The target is a glycosyltransferase 2-like domain-containing protein from Alphaproteobacteria.

Target sequence: MLSVVIEALNVEAALARTLASLVEGAVEGVVREVLVVDGGSSDSTREIAEQAGCTVLSGIGLGEVIAGAKGNWLLFIEPGARLSEDWAAGTDAYIAAQAAMPARFTPLRVGRRPLFTWSFARPRALSQGFLISKKRAAARAKSADSAEALVRGMAAKTLPVGIWPAAS

Starting minibinder: MSKEEKLEKIVQKELFKLMKYFLKERNIEESEEEKNSKKKKDDKKKYKKKRQRAKRLLKIFSRLQ

Folding the sequences together gives this model.
Amino acid sequence: MLSVVIEALNVEAALARTLASLVEGAVEGVVREVLVVDGGSSDSTREIAEQAGCTVLSGIGLGEVIAGAKGNWLLFIEPGARLSEDWAAGTDAYIAAQAAMPARFTPLRVGRRPLFTWSFARPRALSQGFLISKKRAAARAKSADSAEALVRGMAAKTLPVGIWPAAS
Amino acid sequence: MSKEEKLEKIVQKELFKLMKYFLKERNIEESEEEKNSKKKKDDKKKYKKKRQRAKRLLKIFSRLQ
Repeated sequence: MLSVVIEALNVEAALARTLASLVEGAVEGVVREVLVVDGGSSDSTREIAEQAGCTVLSGIGLGEVIAGAKGNWLLFIEPGARLSEDWAAGTDAYIAAQAAMPARFTPLRVGRRPLFTWSFARPRALSQGFLISKKRAAARAKSADSAEALVRGMAAKTLPVGIWPAAS
Repeated sequence: MSKEEKLEKIVQKELFKLMKYFLKERNIEESEEEKNSKKKKDDKKKYKKKRQRAKRLLKIFSRLQ
């Protein structure tokens, strides 16, 4: 089963969109828990997380978050990202196959962006989500202070499961 | 607020209640002792009904985007 990890700071509307797309995973029994790591939000970010049944964590490091996770696999996802309607089945199949490699989702709405913006923007490593075993994440977390830093440079498979990346 | 935006918020709140229910049910399954057969059957029927409702609301929400 999967522990979803979301690092959040003042993202109430974006978080709500992500959490709504996670509901299918909870219904189908793929999601064990949703961990919202709150960086000190002053808006309704914490309230939204609590309304959806998330566990809200504050004041602890990423290594401690990973160590306390109840799932044997983790999904790191950015607030604002949305998973496709059928994401739960594809994700569960990958986990059930006891795959060795981490995975990312296939980006949807690779829509047109201003070309000059494309040229100067560095893609976020988490833009396509990141699916990784708890064991590997824990080992990597010893040298990473954020989920972005943890997943940067890791080899990963791309699953045929869609994600709309977080909007800018 | 448009009528479509109001509907989206209502559906979203219902989806969150359902997600909270399903996440809570997994914790209960880990910690609860065996219950009598009638209560177990009623709980299974309630679970199936909520699962069907969640699937309907997810389809509605998807069309609202």

All structures and binding changes described here were computed, and none was observed experimentally.

## Step 1: Lys20→Leu

Lys20, in the binder's first helix, rested against target Gly53. Replacing it with leucine was predicted to be neutral, and the starting design remained the incumbent. Leucine met the same glycine, suggesting that this contact needed no positive charge.

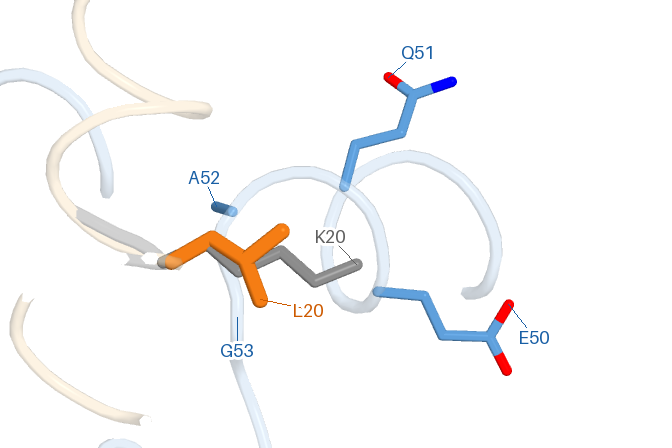
Lys20→Leu near target Ala52 and Gly53, with the old side chain gray, the new one orange and target residues blue. These views use one predicted model apiece and draw its polar contacts as dashes; the discussion ignores those that don't recur across predictions.

## Step 2: Lys17→Glu + Gln65→Glu

Binder Lys17 grazed target Gln51, and the C-terminal Gln65 grazed target Arg82. The pair of replacements underperformed in silico. Glu17 stayed marginal, while Glu65 formed a salt bridge with Arg82. The contacts did not explain the loss, and neither replacement could be blamed individually.

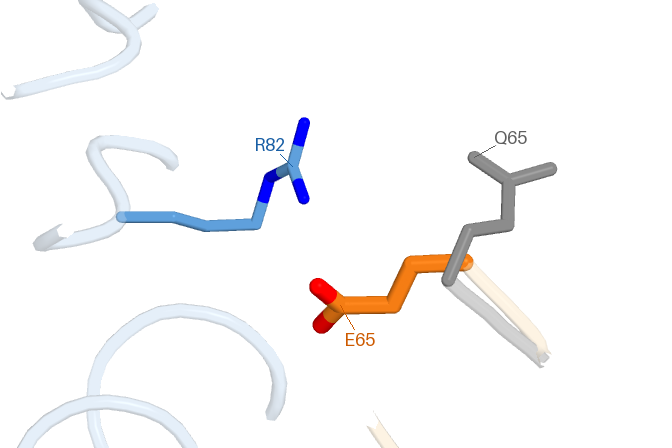
Gln65→Glu beside target Arg82.

## Step 3: Met19→Val + Phe22→Ile

In the first helix, Met19 lay across target Leu19, Leu22, Val23, Ala26 and Ala52, and Phe22 covered target Ala26 and Val27. The calculation strongly disfavored this variant. Val19 reached only Val23, and Ile22 merely brushed its partners. Reduced nonpolar coverage may have contributed, as may the poorer fit of β-branched residues in a helix.

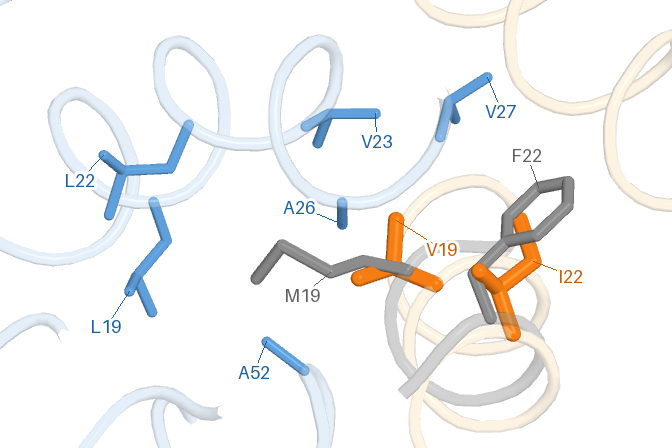
Met19→Val + Phe22→Ile opposite target Leu19, Leu22, Val23, Ala26, Val27 and Ala52.

## Step 4: Leu58→Tyr

Leu58, in the binder's second helix, leaned on target Val23 and Glu24. The tyrosine variant ranked level with the incumbent and was not kept. Its ring lay against target Ala20 and Ser21 instead, and it hydrogen-bonded to the backbone of target Leu83, apparently trading one set of contacts for a comparable one.

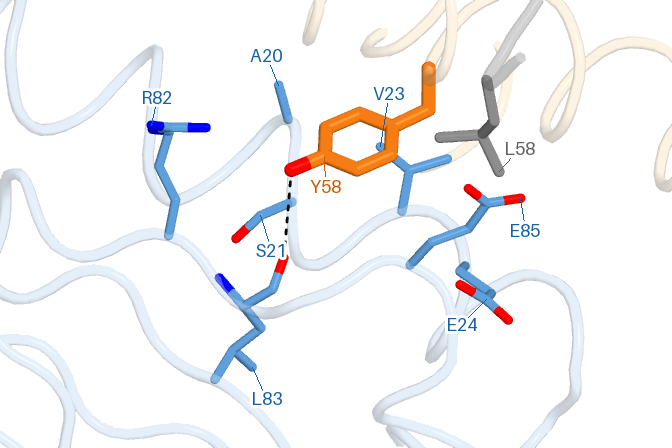
Leu58→Tyr among target Ala20, Ser21, Val23, Glu24 and Leu83.

## Step 5: Leu23→Ile

Binder Leu23 contacted target Ala26 and Val31. Its isomer made no appreciable difference in silico. Isoleucine only skimmed target Ala26, Arg32, Val34, Ala52 and Gly53, which suggested that leucine's particular fit had contributed little.

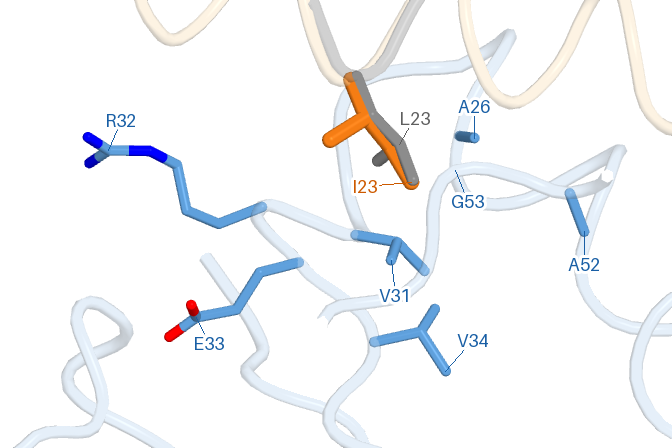
Leu23→Ile near target Ala26, Val31, Arg32, Val34 and Gly53.

## Step 6: Arg51→Lys

Arg51, in the second helix, lay against target Val27 and formed a salt bridge with target Glu28. The calculation was indifferent to lysine here, and arginine stayed. Lysine preserved both interactions, as expected of another long side chain with a positive tip.

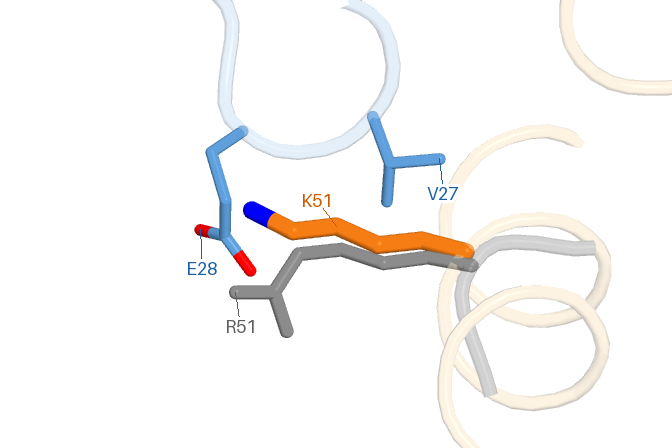
Arg51→Lys beside target Val27 and Glu28.

## Step 7: Phe16→His

Phe16, in the first helix, sat among target Ala16, Leu19, Ala20 and Ala52. Histidine outperformed it in silico, and this design became the incumbent. His16 kept those neighbors and added a hydrogen bond to the backbone of target Ala16. Nearby, binder Gln12, Leu15 and Lys20 gained contacts with target Ala16, Ala20 and Ala52, respectively. The smaller, polar ring probably let the helix settle closer while engaging a backbone group that phenylalanine could not.

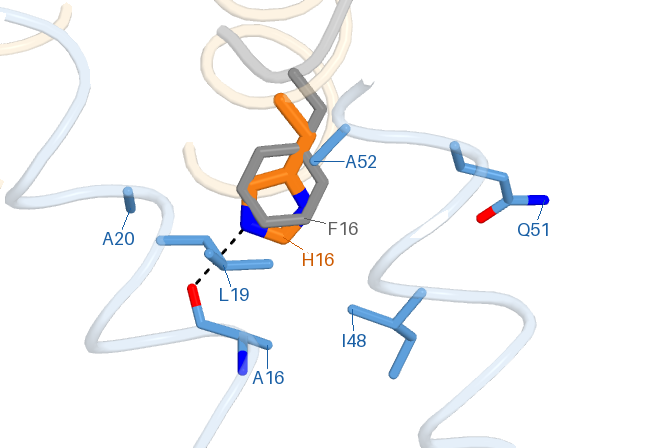
Phe16→His among target Ala16, Leu19, Ala20 and Ala52.

## Step 8: Arg51→Lys with His16

In the new incumbent, binder Arg51 still engaged target Val27 and Glu28. Lysine was again predicted to be neutral and was not adopted. The nonpolar contact and salt bridge both survived, so either basic residue seemed adequate.

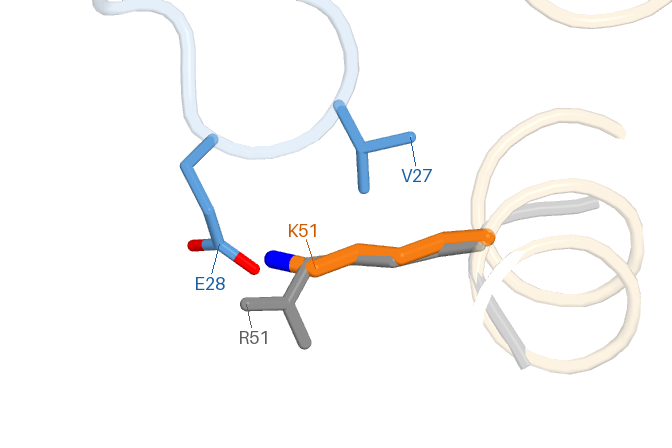
Arg51→Lys next to target Val27 and Glu28.

## Step 9: Leu23→Phe + Ser62→Arg

Binder Leu23 now touched only target Ala26, and Ser62, in the second helix, came just within reach of target Glu85. The double replacement ranked higher, and both changes joined His16 in the incumbent. Phe23 spread over target Ala26, Val31, Arg32, Glu33, Val34 and Gly53. Arg62 formed a salt bridge with target Glu24 and lay along target Glu85. The ring plausibly filled space that leucine and isoleucine had left open, while arginine complemented an acidic patch, but their contributions were not separated.

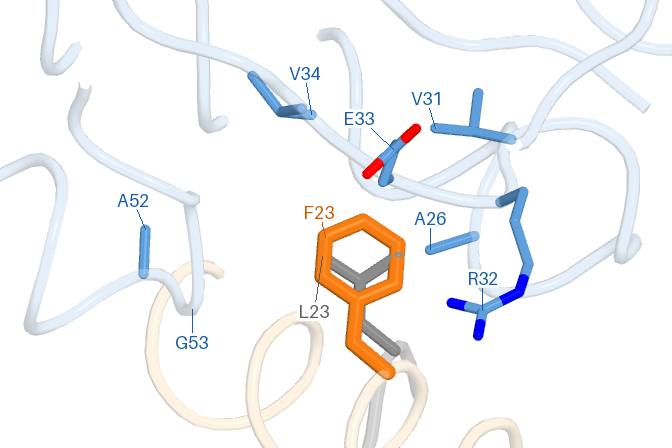
Leu23→Phe against target Ala26, Val31, Arg32, Glu33, Val34 and Gly53.

## Step 10: Gln12→Trp + Phe61→Ile

Gln12, in the first helix, contacted target Ala16 and Arg17, while Phe61, in the second, covered target Arg17, Ala20 and Ser21. Together the replacements were predicted to be deleterious. Trp12 kept glutamine's partners and added Ala20, but Ile61 made no lasting contact, and binder Leu58 lost target Val23. Removing the ring at position 61 was a likely cause, although a penalty from the bulky tryptophan could not be excluded.

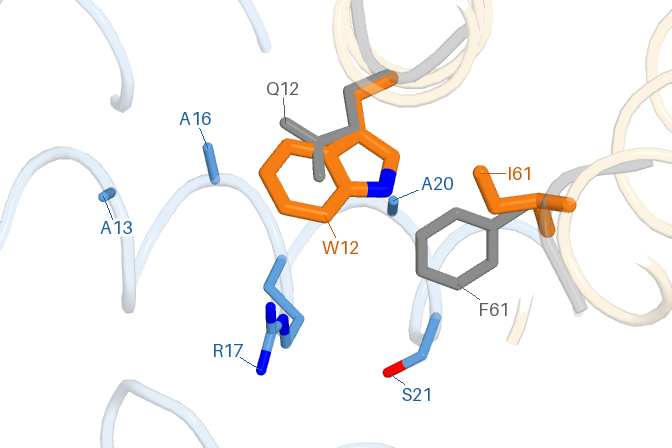
Gln12→Trp + Phe61→Ile around target Ala16, Arg17, Ala20 and Ser21.

## Step 11: Gln12→Glu + Arg26→Met

Binder Gln12 bordered target Ala16 and Arg17, and binder Arg26 lay against target Arg32, bringing like charges together. This variant ranked alongside the incumbent, which was retained. Glu12 extended to target Ala20, and Met26 touched target Met1, Ala26 and Arg32. Removing the apparent repulsion brought no net gain, perhaps because solvent already screened it.

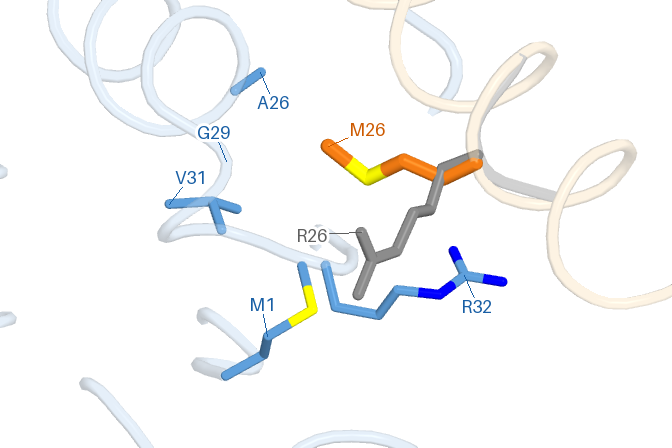
Arg26→Met near target Met1, Ala26 and Arg32.

## Step 12: Glu32→Ile

Glu32, in the binder's connecting loop, had no persistent partner on the target. Isoleucine left the ranking essentially unchanged. It found no partner either, so the position probably lay too far from the interface to matter.

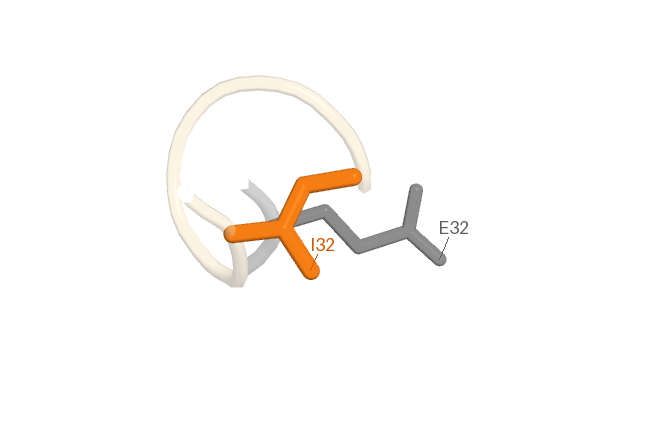
Glu32→Ile, with no target residue close enough to be drawn.

## Step 13: Asn27→Glu

Asn27, late in the first helix, hydrogen-bonded to target Arg32. The calculation neither favored nor disfavored glutamate. Glu27 gave up that bond for a salt bridge with target Lys70, an exchange of polar partners that seemed to break even.

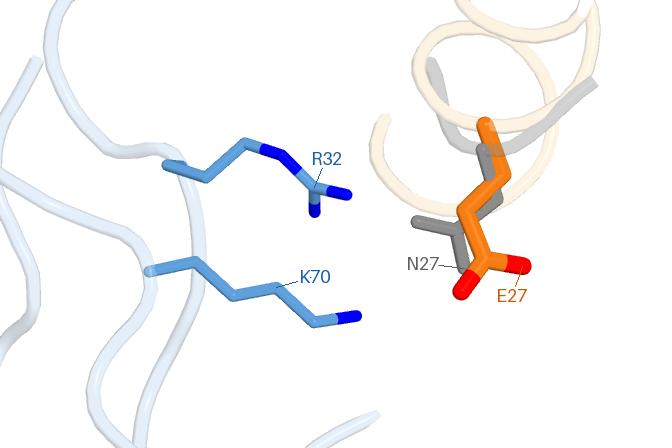
Asn27→Glu near target Arg32 and Lys70.

## Step 14: Gln12→Glu

Binder Gln12, still adjoining target Ala16 and Arg17, was now replaced on its own. The predicted effect was neutral. Glu12 again added target Ala20 but formed no salt bridge with Arg17, which may explain why its charge did not help. By inference, Arg26→Met had also been roughly neutral in step 11.

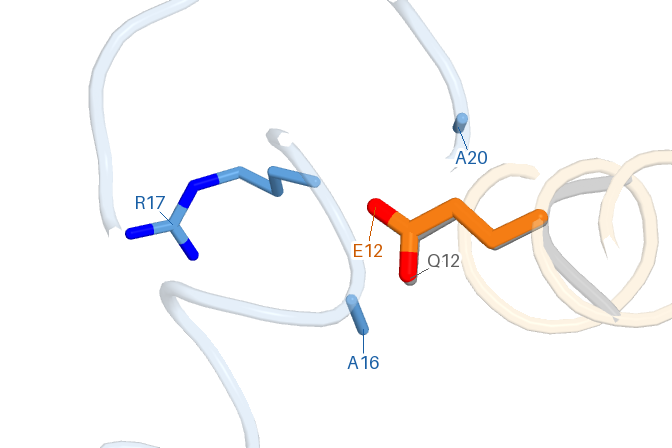
Gln12→Glu beside target Ala16, Arg17 and Ala20.

## Step 15: Phe61→Trp

Binder Phe61 rested on target Arg17, Ala20 and Ser21. Tryptophan performed comparably in silico, and phenylalanine stayed. The larger ring kept these contacts and reached target Arg82, while binder Arg62 gained hydrogen bonds to the backbone of target Leu83 and Ser84. Binder Leu15 and His16, however, both lost target Ala20, possibly offsetting the gains.

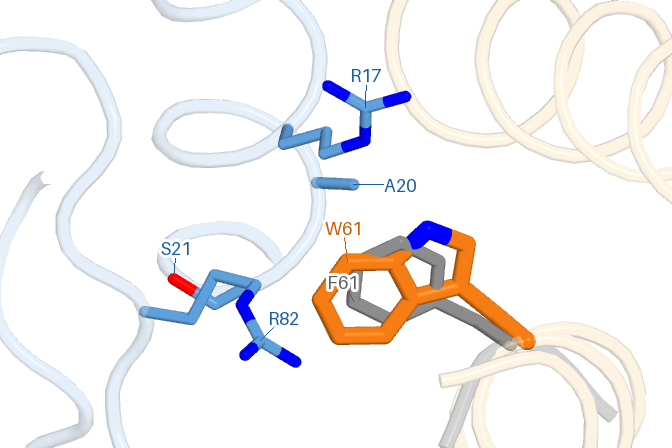
Phe61→Trp against target Arg17, Ala20, Ser21 and Arg82.

## Step 16: Met19→Leu

Binder Met19 spanned target Leu19, Leu22, Val23, Ala26, Val34 and Ala52. Leucine ranked about equally and did not displace the incumbent. It retained only Val23, although binder Phe22 regained target Ala26. Valine had shown the same narrowed reach, so lost methionine contacts alone seemed insufficient to explain step 3. β-branching or the replacement of Phe22 may have mattered more.

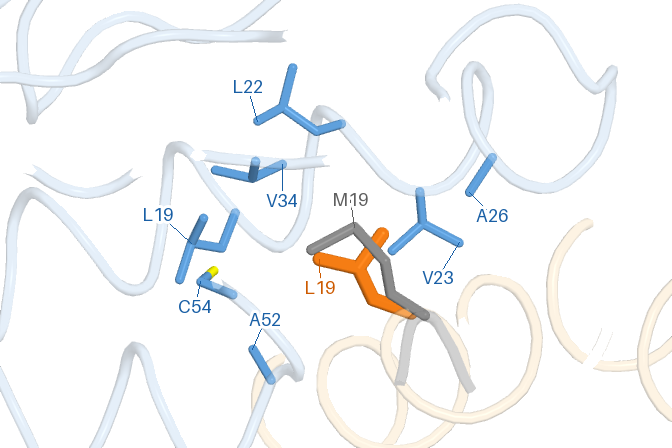
Met19→Leu opposite target Leu19, Leu22, Val23, Ala26, Val34 and Ala52.

## The final design

The best design carried Phe16→His + Leu23→Phe + Ser62→Arg. It ranked higher than the starting design, and its interface was predicted with confidence.

Final sequence: MSKEEKLEKIVQKELHKLMKYFFKERNIEESEEEKNSKKKKDDKKKYKKKRQRAKRLLKIFRRLQ

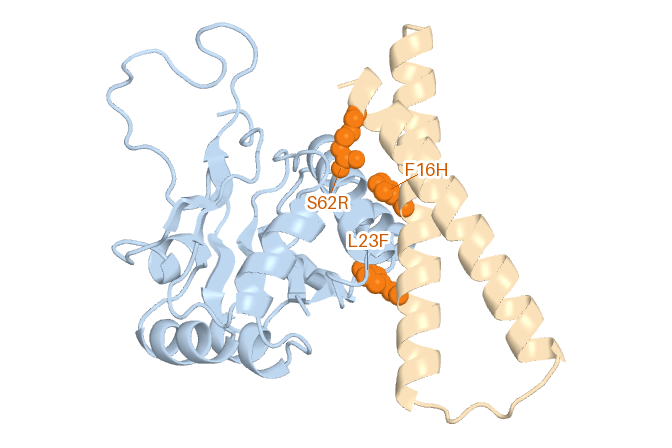
The final complex, with the target pale blue, the binder pale orange and side chains that differ from the start as orange spheres.

## What the target asked of a binder

The predictions favored a first helix covering the largely nonpolar surface from target Ala16 to Val27. Histidine at binder position 16, combining ring contacts with a backbone hydrogen bond, gave the only improvement traced to a single replacement. Methionine or leucine suited position 19, with phenylalanine retained at 22. Phenylalanine at 23, reaching target Val31 through Val34, was favored jointly with arginine at 62.

On the second helix, the calculation accepted an aromatic ring at 61, leucine or tyrosine at 58, and either arginine or lysine at 51. Basic residues at binder positions 51, 55 and 62 met target Glu28 and Glu24, while binder Glu8 and Glu30, both untested, paired with target Arg17 and Arg32.

The predictions argued against smaller, β-branched residues at 19 and 22 together, against Trp12 combined with Ile61, and against glutamates at both 17 and 65. The other replacements tried at 12, 20, 26, 27 and 32 offered no predicted gain, and a new salt bridge was not by itself a reliable sign of improvement.